Researcher: The surface this nanobody covers is mostly helical, with a short stretch of loop, and belongs to a bacterial DUF3240 domain-containing protein.

The target sequence is: MQEEILLQHLEELAGKLEICVRNENISMDESSSTGGLCRVEGQYILILNSKADVQDKIQVMIKALQNFDLDKIYIKPAVRRLLDDQQ

The starting nanobody is: QLQLVESGGGLVQAGGSLRLSCTASGFGIVAGWFRQGPGKEREFVASIWWSVPNPYYADSVKGRFTISRDNAKNTLYLQMNSLKSEDTAVYYCATVDNILENDDTAEEYDYWGKGTRVTVSS

Computed backbone of the complex, before any changes:
Amino acid sequence: MQEEILLQHLEELAGKLEICVRNENISMDESSSTGGLCRVEGQYILILNSKADVQDKIQVMIKALQNFDLDKIYIKPAVRRLLDDQQ
Amino acid sequence: QLQLVESGGGLVQAGGSLRLSCTASGFGIVAGWFRQGPGKEREFVASIWWSVPNPYYADSVKGRFTISRDNAKNTLYLQMNSLKSEDTAVYYCATVDNILENDDTAEEYDYWGKGTRVTVSS
């Protein structure tokens, strides 16, 4: 519920960075992947495992966004602190 | 009607410790503590992102206070150590179901408790 609001906001930020976010059904082996960032034909694609819970998806989103120059877009200070503190 | 209920306030000697609790039927995306001292405006103390626990503190309490939460008990905590007379205030918990511009802006929080009084004697 409230986690979905944060996830949606992070997906919007990814869009501003021209990252394509895709939810994919990945294998039932939870240890294999929750998702990750890749580059296909010059396009950044962020894969989220559609079977992962929302909190896991949020962590994947935060970790992926940390690889980009966040100064190029406006980010609310409360959200920027969230992204900066996740090391 | 959603109600946030603070507890744990009281009288304590300077240098002492106190732990505040806030219970609710549920918390939003961010939960926080604010306080209002005698003759002062309400000021930010600390906040935490609920689903991804990420605390943030006012400079005046950093290193002395710790915010935490227990999702299973729907409870927000404030551990207050090394208390000073300046910490005397009514402490309020608050929460919001929206993405904040700034954690420290009381007007952005939608739900508030009635407060618990903390008095630090010198």
């Amino acid at each position: 519920m409230q986690e979905e609001i944060l996830l949606q906001h992070l997906e919007e930020l990814a869009g501003k960075l021209e990252i394509c976010v895709r939810n994919e059904n990945i294998s039932m082996d939870e240890s294999s992947s929750t998702g990750g960032l890749c580059r296909v034909e010059g396009q950044y694609i962020l894969i989220l495992n559609s079977k992962a819970d929302v909190q896991d998806k949020i962590q994947v989103m935060i970790k992926a966004l940390q690889n980009f120059d966040l100064d190029k877009i406006y980010i609310k200070p409360a959200v920027r602190r969230l992204l900066d503190d996740q090391q | 009607q959603l109600q946030l209920v603070e507890s744990g306030g009281g009288l304590v000697q300077a240098g002492g410790s106190l732990r505040l609790s806030c219970t609710a039927s549920g918390f939003g995306i961010v939960a926080g503590w604010f306080r209002q001292g005698p003759g002062k405006e309400r000021e930010f103390v600390a906040s935490i992102w609920w689903s991804v626990p990420n605390p943030y503190y006012a400079d005046s309490v950093k290193g002395r206070f710790t915010i935490s939460r227990d999702n299973a008990k729907n409870t927000l905590y404030l551990q207050m150590n090394s208390l000073k007379s300046e910490d005397t205030a009514v402490y309020y918990c608050a929460t919001v179901d929206n993405i904040l511009e700034n954690d420290d802006t009381a007007e952005e929080y939608d739900y508030w408790g009635k407060g618990t009084r903390v008095t630090v004697s010198s």

How do they meet?

Modeller: Binder Ile29 and Ile99 rest against the target's N-terminal helix, while binder Trp49 lies among target Leu6, Ala78, Val79 and Leu82. Numbering runs sequentially along each chain, without an antibody scheme. All structures and changes in binding here are computed, and none is measured.

Researcher: With that design as the baseline, what does the binder edit S51V do?

Modeller: Predicted binding is about the same, so the baseline stays. Serine and valine both touch target Glu3 and keep a backbone hydrogen bond to target Gln55. A bond made through the backbone needs no particular side chain, which may explain the tolerance.

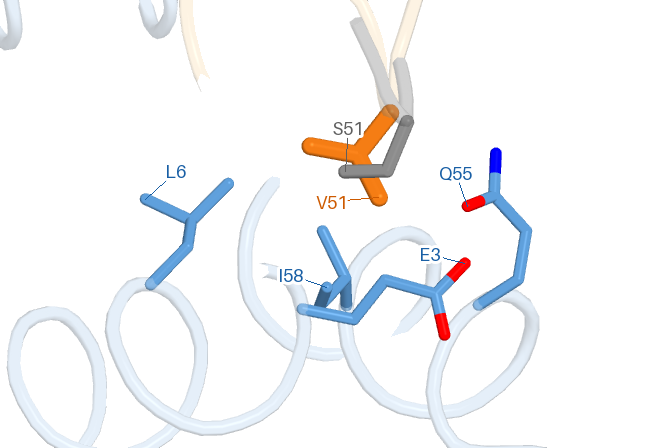
S51V is shown with the old side chain in gray, the new one in orange, and target Glu3, Leu6, Gln55 and Ile58 in blue. Throughout, dashed lines are the polar contacts of just the one model drawn; the description keeps to bonds found in a majority of the models.

Researcher: What about Y56F?

Modeller: It leaves predicted binding essentially unchanged and is not carried forward. Binder Tyr56 lies against target Arg81, and phenylalanine does likewise. The edit removes only the hydroxyl, so that group seems to add little to the contact.

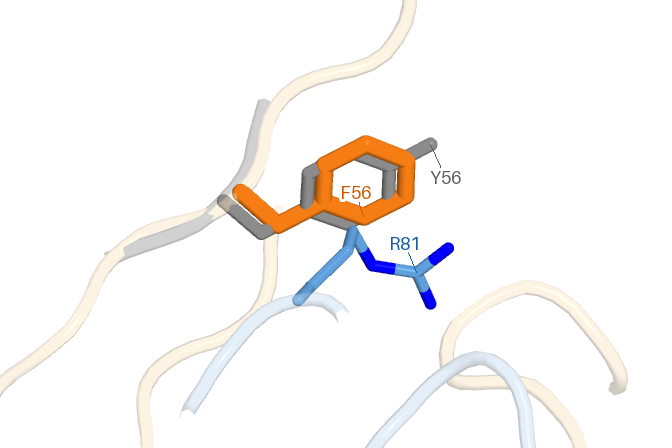
Y56F is shown beside target Arg81.

Researcher: How does I29Q fare?

Modeller: Predicted binding is far weaker. Binder Ile29 sits against target Gln2 and Ile5, whereas the glutamine candidate cannot be placed reliably. A longer, polar side chain is plausibly a poor partner for the hydrocarbon of target Ile5.

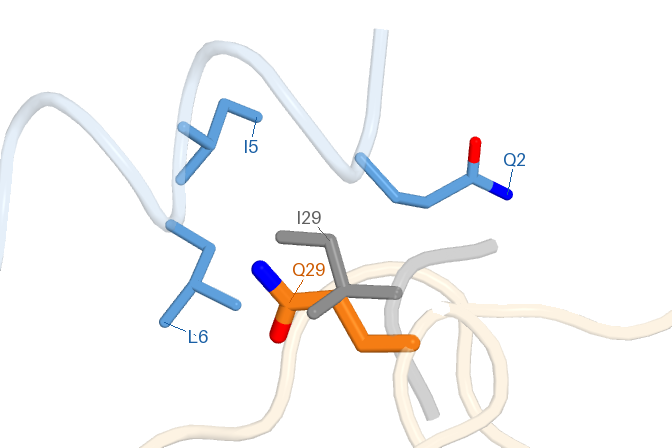
I29Q appears with target Gln2, Ile5 and Leu6.

Researcher: And V52Y?

Modeller: That edit is predicted to diminish binding greatly. Binder Val52 makes a hydrophobic contact with target Ile58, and with tyrosine there is no dependable arrangement to inspect. The large ring may not fit where the compact valine does, though that is an inference.

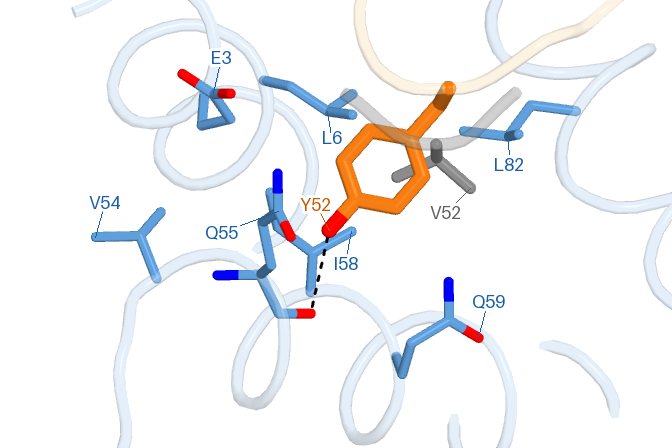
V52Y is drawn among target residues including Leu6, Gln55, Ile58 and Leu82.

Researcher: What happens with Y56D?

Modeller: This candidate has much weaker predicted binding. Aspartate might look like a natural partner for target Arg81, which the tyrosine touches, but no trustworthy complex emerges. Since phenylalanine is tolerated, the arginine seems to favor a broad aromatic face here over a short, negatively charged group.

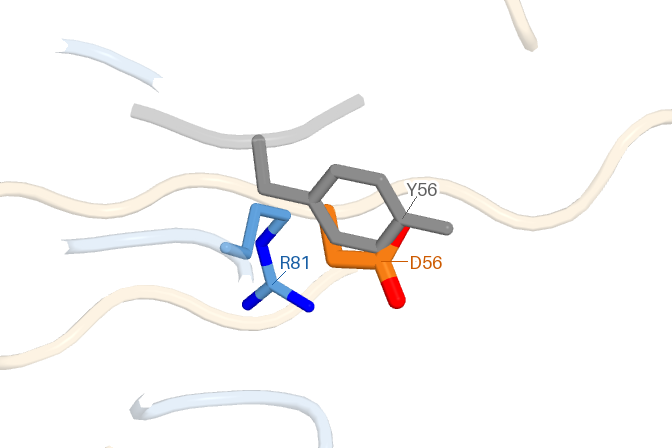
Y56D is shown next to target Arg81.

Researcher: What does G28N do?

Modeller: It is predicted to diminish binding sharply. Binder Gly28 only grazes target Gln2, and the asparagine candidate's placement is uncertain, so contacts do not explain the loss. Glycine allows backbone angles that are difficult for most residues, and this binder loop may depend on that freedom.

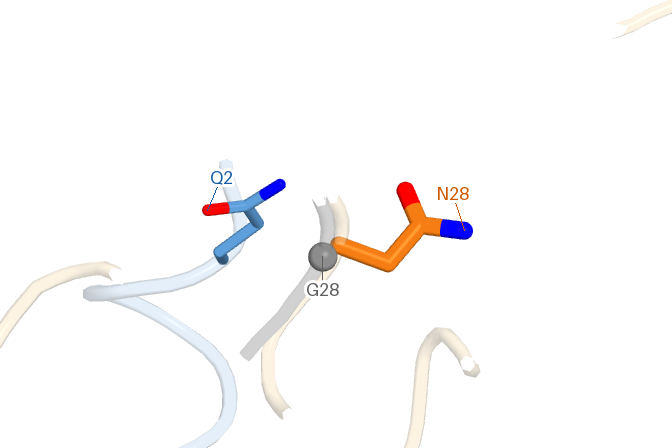
G28N appears beside target Gln2.

Researcher: How about E101I?

Modeller: Predicted binding becomes far weaker. Binder Glu101 hydrogen-bonds to target Tyr74, lies along Lys76 and Pro77, and forms a backbone-to-backbone hydrogen bond with target Ala78. The isoleucine candidate has no reliable docked position. Its branched side chain cannot accept a hydrogen bond from the tyrosine and might also disturb the backbone pairing.

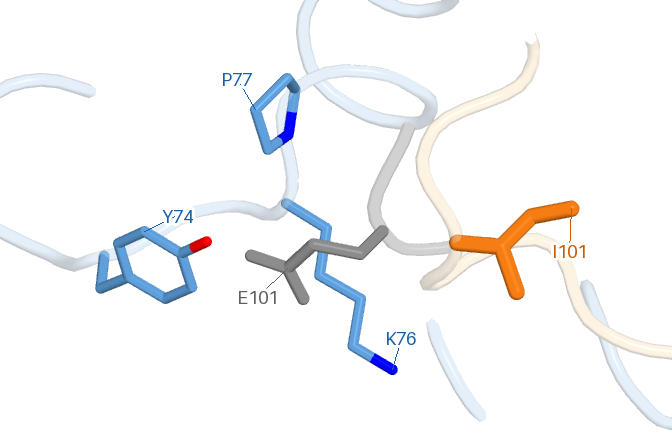
E101I is laid onto the baseline's pose, with target Tyr74, Lys76 and Pro77.

Researcher: And E101M, at the same position?

Modeller: Methionine is also predicted to diminish binding severely, and whether any of glutamate's contacts survive is unclear. It is flexible and unbranched, so branching alone cannot explain both results. The shared loss is the carboxylate, which bonds to target Tyr74 and may also benefit from the positive charge of target Lys76.

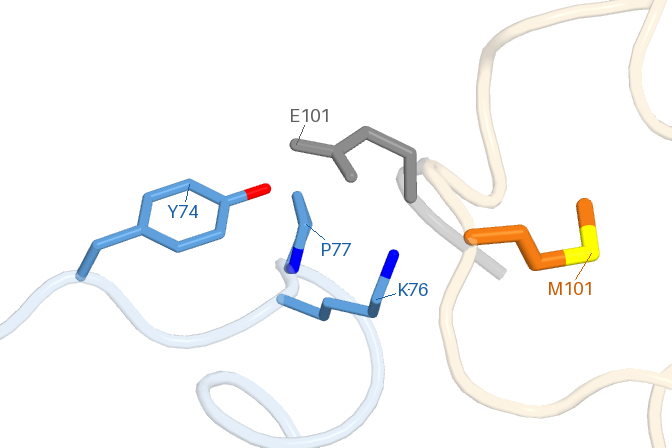
E101M is shown with target Tyr74, Lys76 and Pro77.

Researcher: What comes of N54S?

Modeller: It is predicted to boost binding greatly, and this candidate becomes the baseline. Binder Asn54 touches target Leu82 and Asp85. Serine gives up the leucine contact but stays against Asp85 and gains a hydrogen bond to it. The shorter side chain probably puts its hydroxyl at a good distance to donate to the carboxylate.

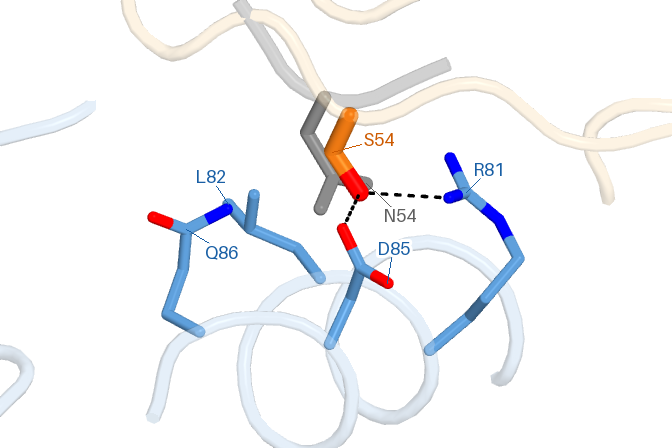
N54S is drawn with target Arg81, Leu82, Asp85 and Gln86.

Researcher: With Ser54 in the binder, what does I29V do?

Modeller: Predicted binding is stronger, so the baseline now carries I29V/N54S. Valine touches target Gln2 and Ile5 just as isoleucine does, leaving the gain unexplained by contacts. It keeps the branched, hydrophobic character with one carbon fewer, and may settle more easily against the helix.

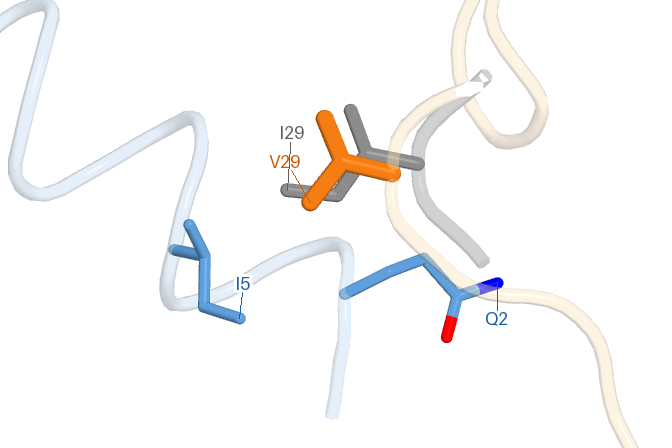
I29V appears with target Gln2 and Ile5.

Researcher: How does N102F compare?

Modeller: Binding is predicted to be far weaker than the baseline's. Binder Asn102 rests against target Pro77, while the phenylalanine candidate yields no credible placement. Aromatic rings often stack well on proline, but this one may lack the room, or the binder loop may need asparagine to hold its shape.

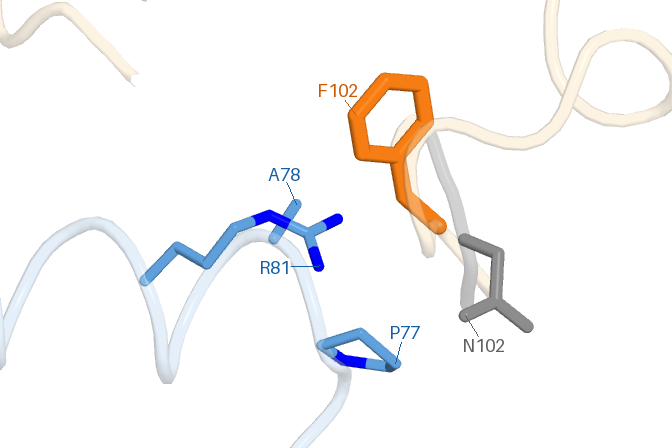
N102F is shown with target Pro77, Ala78 and Arg81.

Researcher: What about S51A?

Modeller: Predicted binding holds roughly steady, and serine stays. Alanine loses the contact with target Glu3 but retains the backbone hydrogen bond to target Gln55. Together with the valine result, this suggests that neither the hydroxyl nor the Glu3 contact matters much.

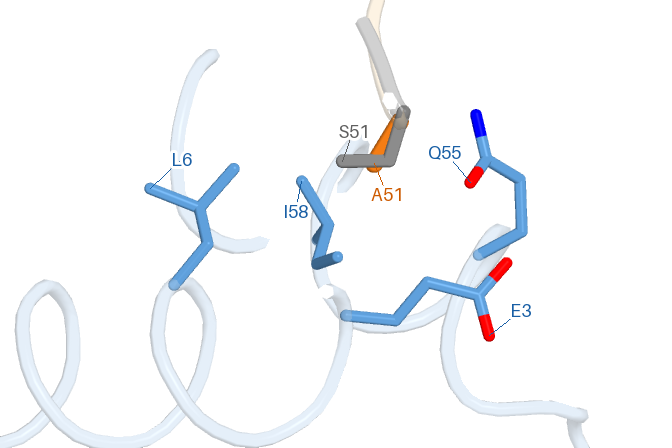
S51A is drawn with target Glu3, Leu6, Gln55 and Ile58.

Researcher: What does Y56F do on the current baseline?

Modeller: Again there is no appreciable change in predicted binding, so tyrosine is retained. Either ring lies against target Arg81. The hydroxyl thus looks dispensable with or without the nearby N54S edit.

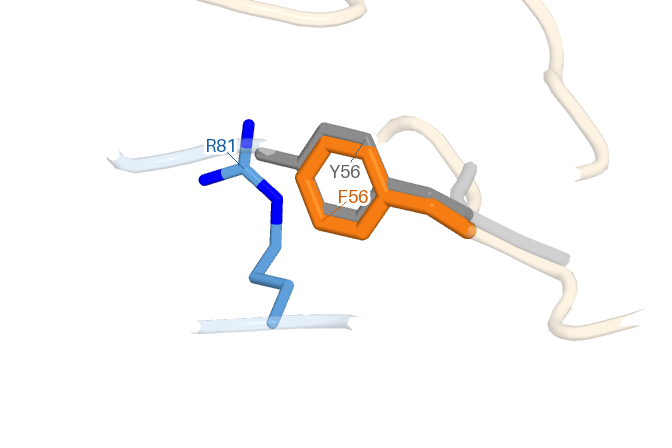
Y56F appears alongside target Arg81.

Researcher: And V29N?

Modeller: Much weaker binding is predicted. Binder Val29 contacts target Gln2 and Ile5, but the asparagine candidate's position is unresolved. Asparagine is close to valine in size, and glutamine also fares badly here, so polarity is a likelier cause than length alone.

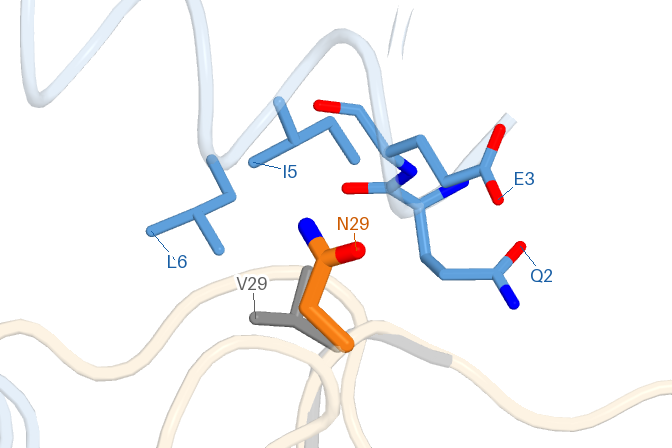
V29N is laid onto the baseline's pose, with target Gln2, Glu3, Ile5 and Leu6.

Researcher: What is the effect of G28T?

Modeller: The edit is predicted to diminish binding, so glycine remains. Both residues merely brush target Gln2, and the contacts offer no explanation. With threonine and asparagine both unfavorable, a need for glycine's flexibility or tiny size is a reasonable guess.

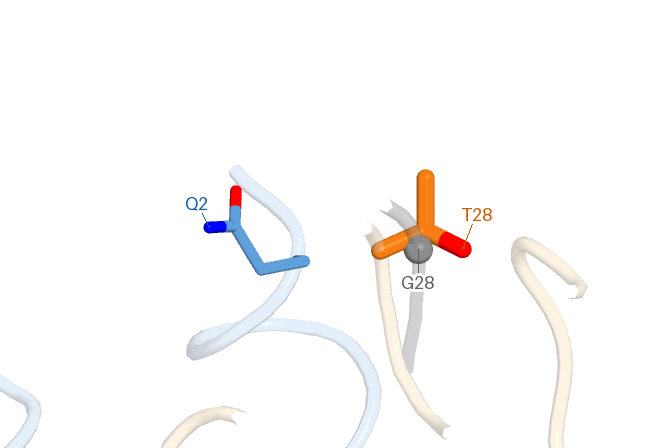
G28T is shown beside target Gln2.

Researcher: How does S51L fare?

Modeller: Predicted binding is weaker, and the edit is dropped. Leucine keeps the contact with target Glu3 and lies against Gln55 and Ile58, while binder Asp97 now touches target Gln2. However, the backbone hydrogen bond to Gln55, which serine, alanine and valine all keep, is gone. The larger side chain may push the backbone away, costing more than the added contacts return.

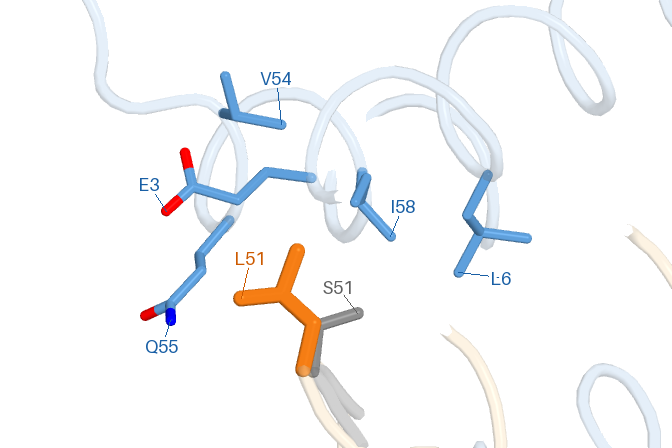
S51L is drawn with target Glu3, Leu6, Val54, Gln55 and Ile58.

Researcher: What does D103L do?

Modeller: It makes little difference to predicted binding, and the baseline stands. Binder Asp103 touches target Ala78 and forms a salt bridge with target Arg81. Leucine keeps only the alanine contact, and binder Asn102 also loses touch with target Pro77. The salt bridge may be worth little in competition with water, or leucine's hydrophobic contact may offset the losses.

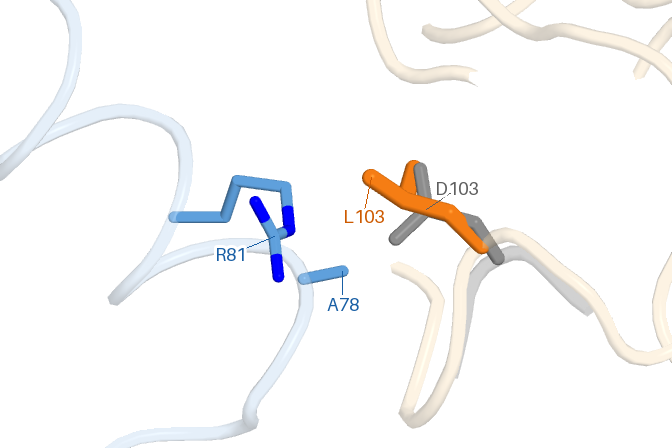
D103L appears with target Ala78 and Arg81.

Researcher: Which candidate ranks highest overall?

Modeller: It is I29V/N54S, with far stronger predicted binding than the starting design and moderate confidence in its modelled interface.

Its sequence is: QLQLVESGGGLVQAGGSLRLSCTASGFGVVAGWFRQGPGKEREFVASIWWSVPSPYYADSVKGRFTISRDNAKNTLYLQMNSLKSEDTAVYYCATVDNILENDDTAEEYDYWGKGTRVTVSS

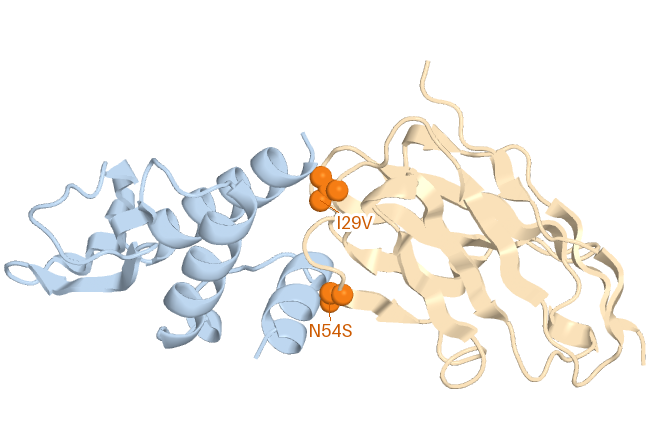
The whole complex shows the target in pale blue and the binder in pale orange, with the I29V/N54S side chains as orange spheres.

Researcher: So what does this target want from a binder?

Modeller: The predictions favor a hydrophobic center with well-placed polar groups around it. Binder Trp49 lies among target Leu6, Ala78, Val79 and Leu82, and in the top candidate also hydrogen-bonds to the Ala78 backbone. Binder Ile99 covers target Ile5, Leu6 and His9. Neither is edited, so their importance is inferred from contacts alone.

Among the edited binder positions, the predictions favor a small hydrophobic residue at 29 against target Ile5, serine at 54 to bond with target Asp85, an aromatic ring at 56 against target Arg81, and glutamate at 101 to reach target Tyr74. They also favor keeping binder Gly28, Asn102 and Val52, which in the top candidate touches target Leu82 and Gln86 instead of Ile58. Binder position 51 accepts serine, alanine or valine, and 103 accepts aspartate or leucine.

The binder edits to avoid, by these predictions, are polar amides at 29, asparagine or threonine at 28, leucine at 51, large rings at 52 or 102, aspartate at 56, and hydrophobic replacements at 101.